A nanobody against a Planctomycetes response regulator domain

The target was a response regulatory domain-containing protein from Planctomycetia, or possibly one domain of it: MIAYLSHDQVNRTLVRRMARRLGLDLVVLSLKEADQAVAADLLVLDLDSLPSDTRSKLFLRVGNGELRSGVAVHSYHLTSSEARTLQVAGVRVTRRLTAAVFVVRKLAVA

The starting binder was a 121-residue nanobody: QVQLVESGGGLVQAGGSLRLSCAASGFTFSPVIMAWYRQAPGKEREWVAAINVPSGTARYADSVKGRFTISRDNAKNTVYLQMNSLKPEDTAVYYCNVIAKDRDLYSHRYWGQGTQVTVSA

Co-folded model of the target and the binder:
């Protein structure tokens, strides 16, 4: 099961509509469901929607090698340091919302 | 109409075990995540464990990791929480929760009525 997790209602609505048009089998979750979202096999995280303290804690975990496998990140606003941290950890990064949906499609076919 | 029925709660001595069950019925939507939450007196409801319905992948809160096991029976549409090495701090009402998705990919959350677990010192 693949999940898209975002605090941004606009992004959740757009991802849901695109996934429905493409026939993708995913669930779209808000941060209210973040605890349950950890159960997803593959999680696409809208990084720009996170509160700043949550974002900072996430990057500390990624830098320590503590991020589970099967996480991809959608973001328009990565610093060079953040992008390097994600790349070293092998976390897939997408910069466009449409690309985030195609990450889900590519992984779902596997 | 969706119904979640928890059972298996009770009184147990510290170090003991209990097995909770949640029978789910009446879904017109596709269940995707089933979870257990708990609420102790005077505290906020907290997440305990979750299971991915299609794959069976399980996740746990740090406070219960290694002691609790979530599992499911697909044939019975039932989720279980095996609770071992129980501590007085585990005393709470335990709630079953289900996330389902509809055909438009909206998520819907459902809650059970809860079952009391009391762990005596």
């Amino acid at each position: 099961m693949i999940a898209y997790l975002s605090h941004d209602q606009v992004n959740r609505t757009l991802v849901r509509r695109m996934a429905r048009r493409l026939g993708l089998d995913l669930v779209v979750l808000s941060l209210k469901e973040a605890d349950q979202a950890v159960a997803a096999d593959l999680l696409v995280l809208d990084l720009d929607s996170l509160p700043s303290d949550t974002r900072s804690k996430l990057f500390l975990r990624v830098g320590n090698g503590e991020l589970r496998s099967g996480v991809a990140v959608h973001s328009y606003h990565l610093t060079s340091s953040e992008a390097r941290t994600l790349q070293v950890a092998g976390v897939r990064v997408t910069r466009r919302l449409t690309a985030a949906v195609f990450v889900v499609r590519k992984l779902a076919v596997a | 109409q969706v119904q979640l029925v928890e059972s298996g709660g009770g009184l147990v001595q510290a170090g003991g075990s209990l097995r909770l069950s949640c029978a789910a019925s009446g879904f017109t939507f596709s269940p995707v995540i089933m979870a257990w939450y708990r609420q102790a007196p005077g505290k906020e409801r907290e997440w305990v464990a979750a299971i991915n319905v299609p794959s069976g992948t399980a996740r746990y809160a740090d406070s219960v990791k290694g002691r609790f096991t979530i599992s499911r029976d697909n044939a019975k549409n039932t989720v279980y929480l095996q609770m071992n090495s129980l501590k007085p701090e585990d005393t709470a009402v335990y709630y079953c929760n289900v996330i389902a998705k509809d055909r438009d990919l909206y998520s819907h959350r459902y809650w059970g009525q809860g079952t009391q677990v009391t762990v005596s010192a």

Residues are numbered sequentially along each chain, not by an antibody scheme. In the starting model, the binder's CDR3 reached across the target's strand around Val27 to a helix bearing Arg16 and Arg20. CDR1, CDR2 and two framework residues met the target's Met1 and the stretch from Asp35 to Asp41. All structures and effects described here were computed, and none was measured in an experiment.

Mutant 1. I99Y, R103Y and R109N together sent predicted binding sharply downward. The binder's Ile99 had packed against target Glu33 and Gln36, its Arg109 had leaned on Glu33, and its Arg103 had only grazed Arg20. The mutant had no reliable pose to compare with these. A bulky tyrosine may have crowded position 99, but the three changes could not be separated.

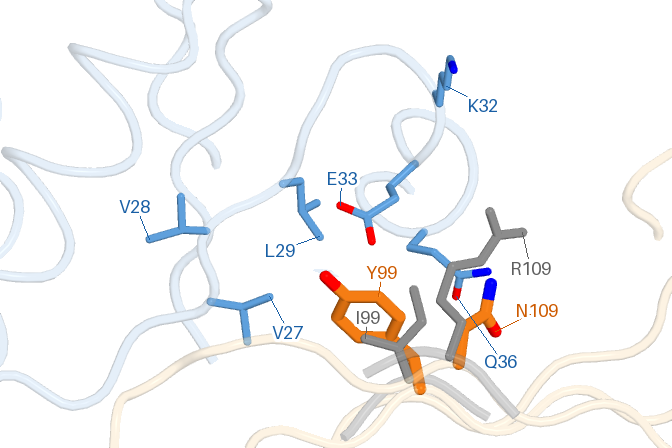
I99Y and R109N near target Lys32, Glu33 and Gln36, with old side chains in gray, new ones in orange and target residues in blue. Only one of the repeated predictions is pictured each time, with dashes for its possible hydrogen bonds; the text counts only contacts that most of the models share.

Mutant 2. With I33L, I99L and L105I introduced, predicted affinity fell steeply. The binder's Ile33 had rested on target Met1 and Gln36, Ile99 on Glu33 and Gln36, and Leu105 on Arg16 and Ala19. Swapping leucine and isoleucine preserves size and greasiness but moves the branch point. No convincing complex emerged, suggesting that shape mattered at one or more of these positions.

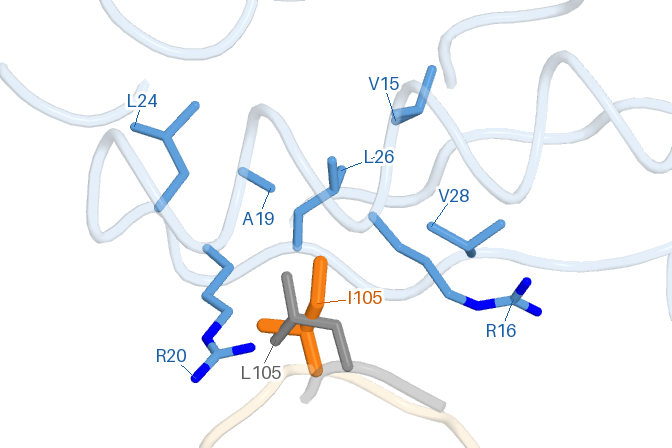
L105I beside target Arg16, Ala19, Arg20 and Val28.

Mutant 3. For predicted binding, N52T was beneficial. In CDR2, threonine kept the packing on target Met1 and Ala39 but gave up asparagine's hydrogen bonds to Asp41 and the Ala39 backbone. Elsewhere, binder Ser107 gained a hydrogen bond to Glu33 and Arg59 settled against Ala39, while Pro54 left Met1. Any benefit may have come from these wider adjustments, since the local contacts did not explain it. This mutant became the working design.

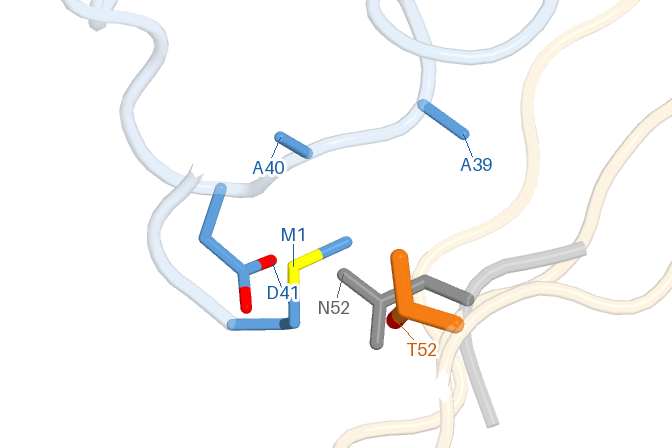
N52T with target Met1, Ala39, Ala40 and Asp41.

Mutant 4. Predicted affinity after R59Q, Y106F and S107Y was greatly reduced. In the working design, Arg59 hydrogen-bonded to the backbone of target Val38, Tyr106 lay against Arg16, and Ser107 bonded to Glu33. Glutamine would have removed a positive charge near target Arg68, but the mutant could not be placed with confidence. Replacing the small serine with a large ring was one possible cause.

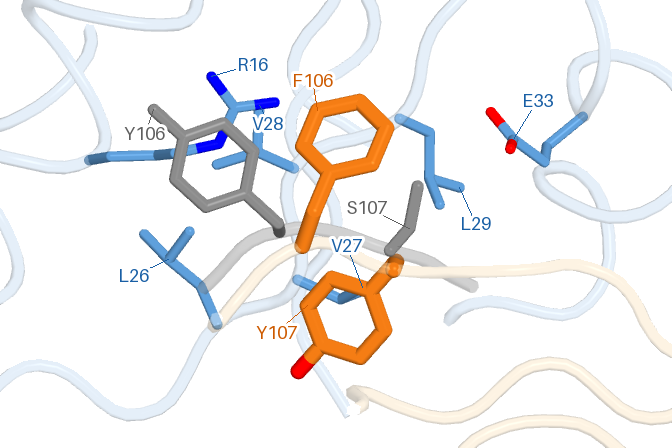
S107Y and Y106F, laid onto the earlier design's pose, near target Arg16, Val28 and Glu33.

Mutant 5. R103P alone took predicted binding a long way down. The binder's Arg103 had scarcely reached target Arg20, so the contacts offered no explanation for the loss of a dependable pose. Proline restricts the backbone, and it may have disturbed CDR3 in this particular sequence.

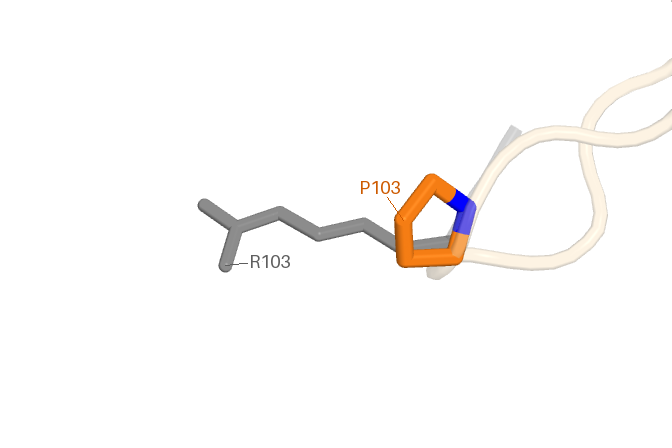
R103P, with no target residue close enough to be drawn.

Mutant 6. With S55M, T57S and I99L in place, predicted affinity held about steady. Methionine lost binder Ser55's hydrogen bond to target Asp41, while serine at 57 kept a hydroxyl bonded to that residue. Leu99 retained Gln36 but let go of Leu29 and Glu33. New contacts, including a hydrogen bond from binder Arg59 to the Ala40 backbone, may have offset these losses and some lost framework packing. The changes were not kept.

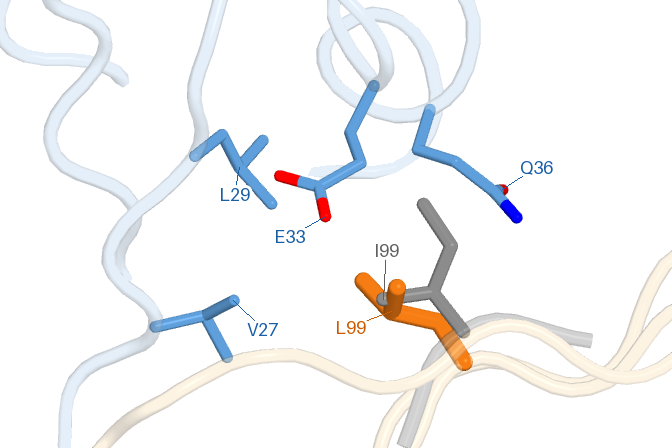
I99L among target Val27, Leu29, Glu33 and Gln36.

Mutant 7. R59K, N97H and D104G were strongly detrimental to predicted binding. All three altered polar contacts: binder Arg59 with the target's Val38 backbone, Asn97 with Gln36, and Asp104 with Arg20. Glycine could not have maintained that last salt bridge and would also have loosened the loop. With no trustworthy pose, however, the loss could not be assigned to one change.

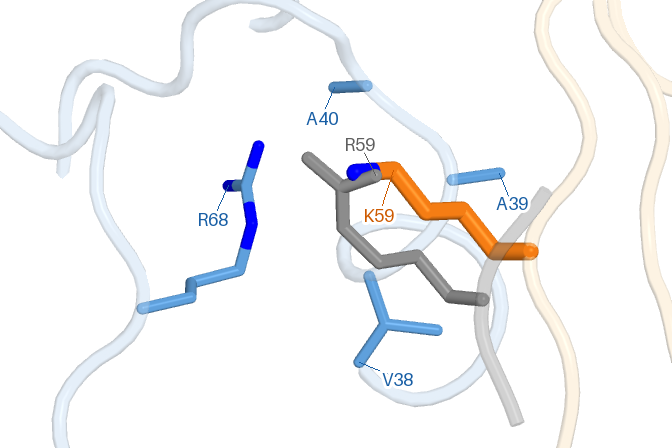
R59K near target Val38, Ala39, Ala40 and Arg68.

Mutant 8. Predicted affinity after I33M, A50N and T52Y was far lower. The binder's Ile33 and Thr52 had shared target Met1, while Thr52 packed on Ala39 and Ala50 just brushed it. Each replacement was longer or bulkier, and the model found no settled arrangement. There may have been too little room around Met1 and Ala39.

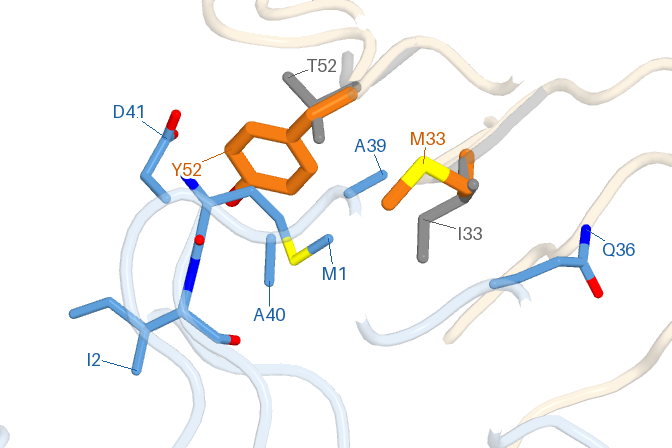
T52Y and I33M, laid onto the earlier design's pose, near target Met1, Gln36 and Ala39.

Mutant 9. K101R on its own moved predicted binding steeply downward. Arginine preserved the binder's salt bridge to target Asp25, added a hydrogen bond to the Leu26 backbone, and shifted its packing from Val27 to Leu26. Elsewhere, binder Leu105 gained Ala19, but Trp47 lost its packing on Asp35 and Ser107 its bond to Glu33. These modest shifts did not readily account for so large a drop.

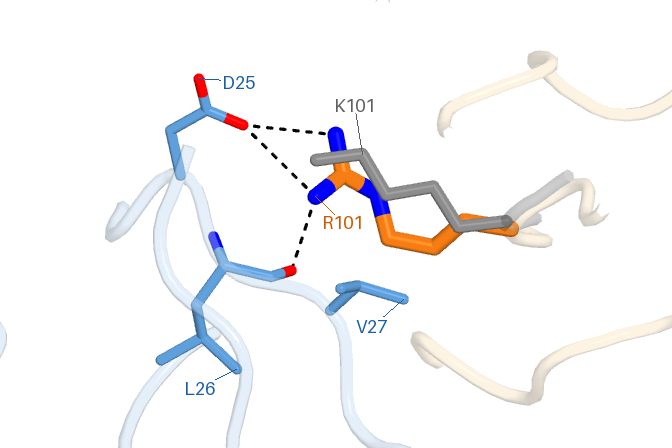
K101R beside target Asp25, Leu26 and Val27.

Mutant 10. When T52M, S55K and R59Q were introduced, predicted affinity dropped a great deal. These CDR2 positions had supplied packing on target Met1 and Ala39 and hydrogen bonds to Asp41 and the Val38 backbone. Lysine might in principle have paired with Asp41, but no credible pose was found. As in mutant 8, a larger residue at 52 was among the suspects, as was the loss of Arg59 shared with mutants 4 and 7.

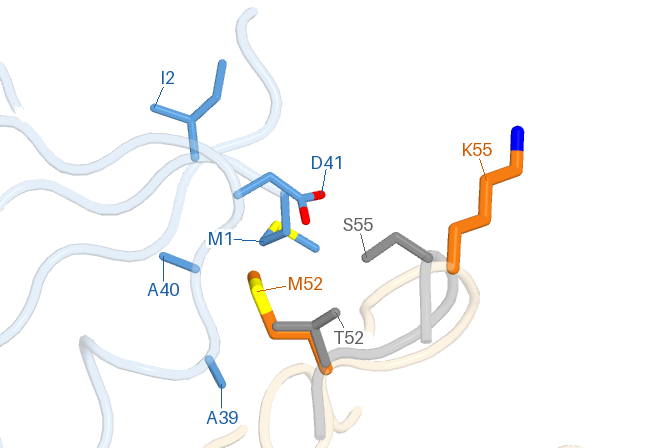
T52M and S55K near target Met1, Ala39 and Asp41.

Mutant 11. V32L, R103F and L105A were very unfavorable for predicted binding. The binder's Val32 had packed on target Val27, and Arg103 had been peripheral. Leu105 had lain against Arg16 and Arg20, whose long side chains offer nonpolar surface as well as charge. Alanine would cover little of that surface, a plausible cost, although the mutant's pose was too uncertain to confirm it.

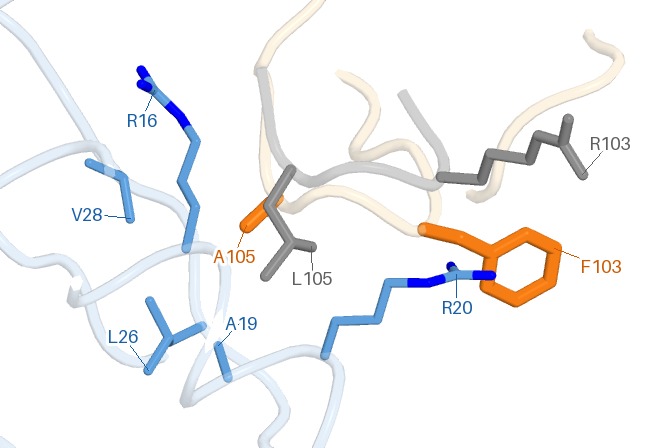
L105A and R103F near target Arg16, Ala19 and Arg20.

Mutant 12. Predicted affinity after Y106F, S107D and R109L was much reduced, and no pose could be trusted. The binder's Tyr106 had packed on target Arg16, and Ser107 had bonded to Glu33, where an aspartate might have been repelled. Arg109 had hydrogen-bonded to Gln36 and the Lys32 backbone, which a leucine side chain cannot do.

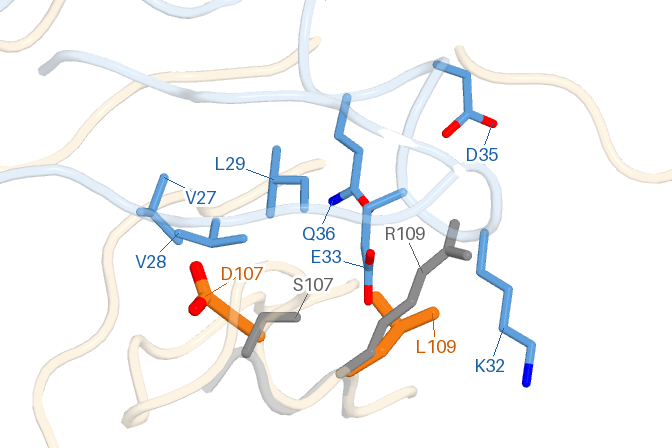
R109L and S107D, laid onto the earlier design's pose, near target Lys32, Glu33 and Gln36.

Mutant 13. K101R, Y106E and R109Q together shifted predicted binding upward. The binder's Glu106 still packed on target Arg16 and now formed salt bridges with both Arg12 and Arg16. Arg101 held Asp25 and Val27 while bonding to the Leu26 backbone, and Gln109 kept only the bond to Gln36. Binder Leu105 traded its backbone hydrogen bond with Arg16 for one with the Val28 backbone. Since K101R alone had done badly, its effect apparently depended on the accompanying changes. All three entered the working design.

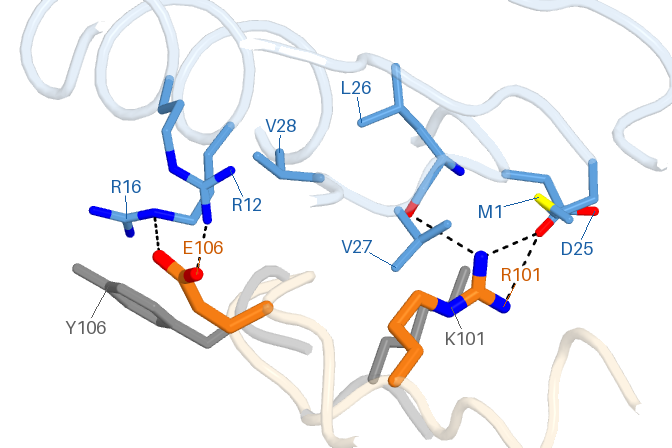
K101R and Y106E with target Arg12, Arg16, Asp25, Leu26 and Val27.

Mutant 14. With T52N, P54G and R103P introduced, predicted affinity rose. The binder's restored Asn52 hydrogen-bonded to the backbone of target Ala39, where threonine had only packed. Position 54 still had no steady contact, and position 103 still only skimmed Arg20. Binder Val32 gained Met1, and an unfavorable approach between binder Asp62 and target Glu66 disappeared. Given mutants 3 and 5, the preferences at 52 and 103 seemed to depend on the surrounding sequence. All three changes were carried forward.

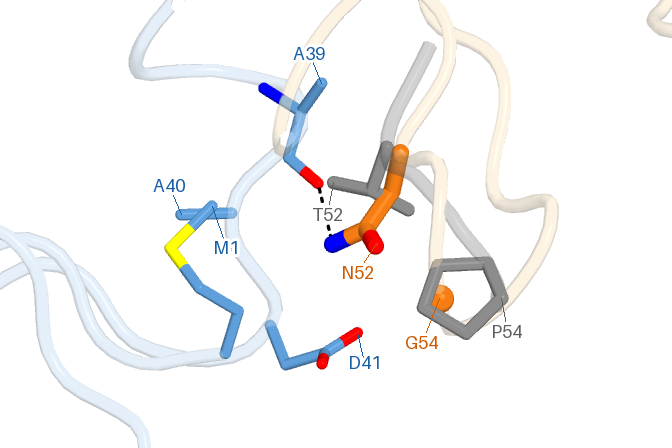
T52N and P54G near target Met1, Ala39 and Asp41.

Mutant 15. For predicted binding, T57R, E106K and Q109M were roughly neutral. The binder's Lys106 kept the packing on target Arg16 but replaced both salt bridges with a like-charge encounter. Met109 exchanged the Gln36 hydrogen bond for packing on Lys32, and Arg57 only skirted Val38 through Asp41. The contacts did not explain why reversing the charge cost so little, and the result cautioned against crediting Glu106 alone for mutant 13. The working design stayed as it was.

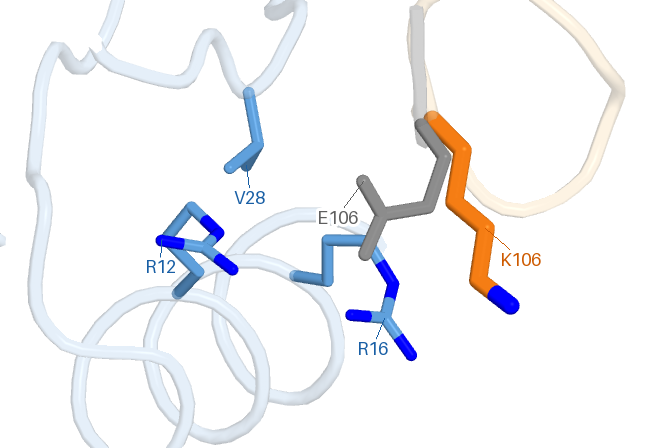
E106K beside target Arg12, Arg16 and Val28.

Mutant 16. Predicted affinity after P103E was essentially unchanged. A glutamate on the binder might have paired with target Arg20, but like proline it made only glancing contact, probably because this position lay at the edge of the interface. Proline was retained.

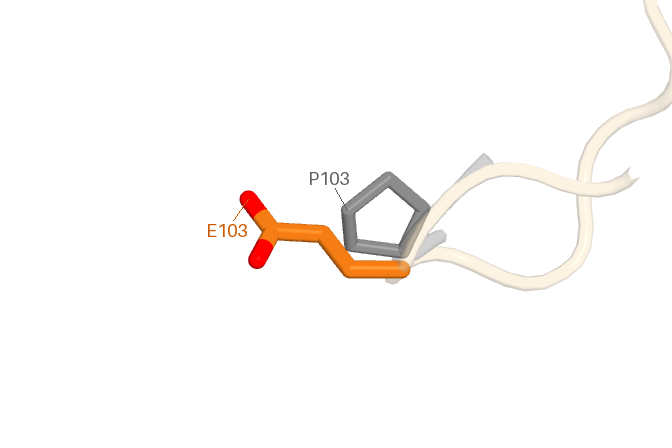
P103E, with no target residue near enough to be drawn.

The best design overall was mutant 14, which differed from the start by P54G, K101R, R103P, Y106E and R109Q. It was predicted to bind far better than the starting nanobody, with moderate confidence in the modelled interface. Its sequence was: QVQLVESGGGLVQAGGSLRLSCAASGFTFSPVIMAWYRQAPGKEREWVAAINVGSGTARYADSVKGRFTISRDNAKNTVYLQMNSLKPEDTAVYYCNVIARDPDLESHQYWGQGTQVTVSA

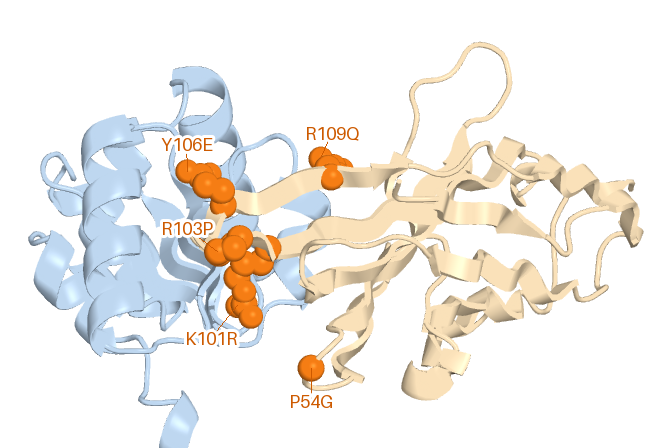
The final complex, with the target in pale blue, the binder in pale orange and side chains that differ from the start as orange spheres.

For this target, the predictions favored a binder that surrounded target Gln36 with nonpolar packing from Ile33 and Ile99 and hydrogen bonds from Tyr37, Asn97 and Gln109. The binder's aromatic Trp47 covered target Asp35 and Val38, while Arg59 and a compact Asn52 bonded to the backbone of Val38 and Ala39. A small hydroxyl at binder position 55 or 57 suited target Asp41.

In CDR3, the favored arrangement placed a positive residue at 101 against target Asp25, an acid at 104 against Arg20, and leucine at 105 along Arg16, Ala19 and Arg20. The binder's small Ser107 bonded to the target's Val28 backbone. An acid at 106 complemented target Arg12 and Arg16, though it did not appear essential.

The predictions argued against bulky residues at binder positions 52, 99 and 107, and against replacing Arg59, Asp104 or Leu105, although each warning came from mutants with several changes. They also favored judging changes in context, since K101R and R103P each did badly alone and both appeared in the best design.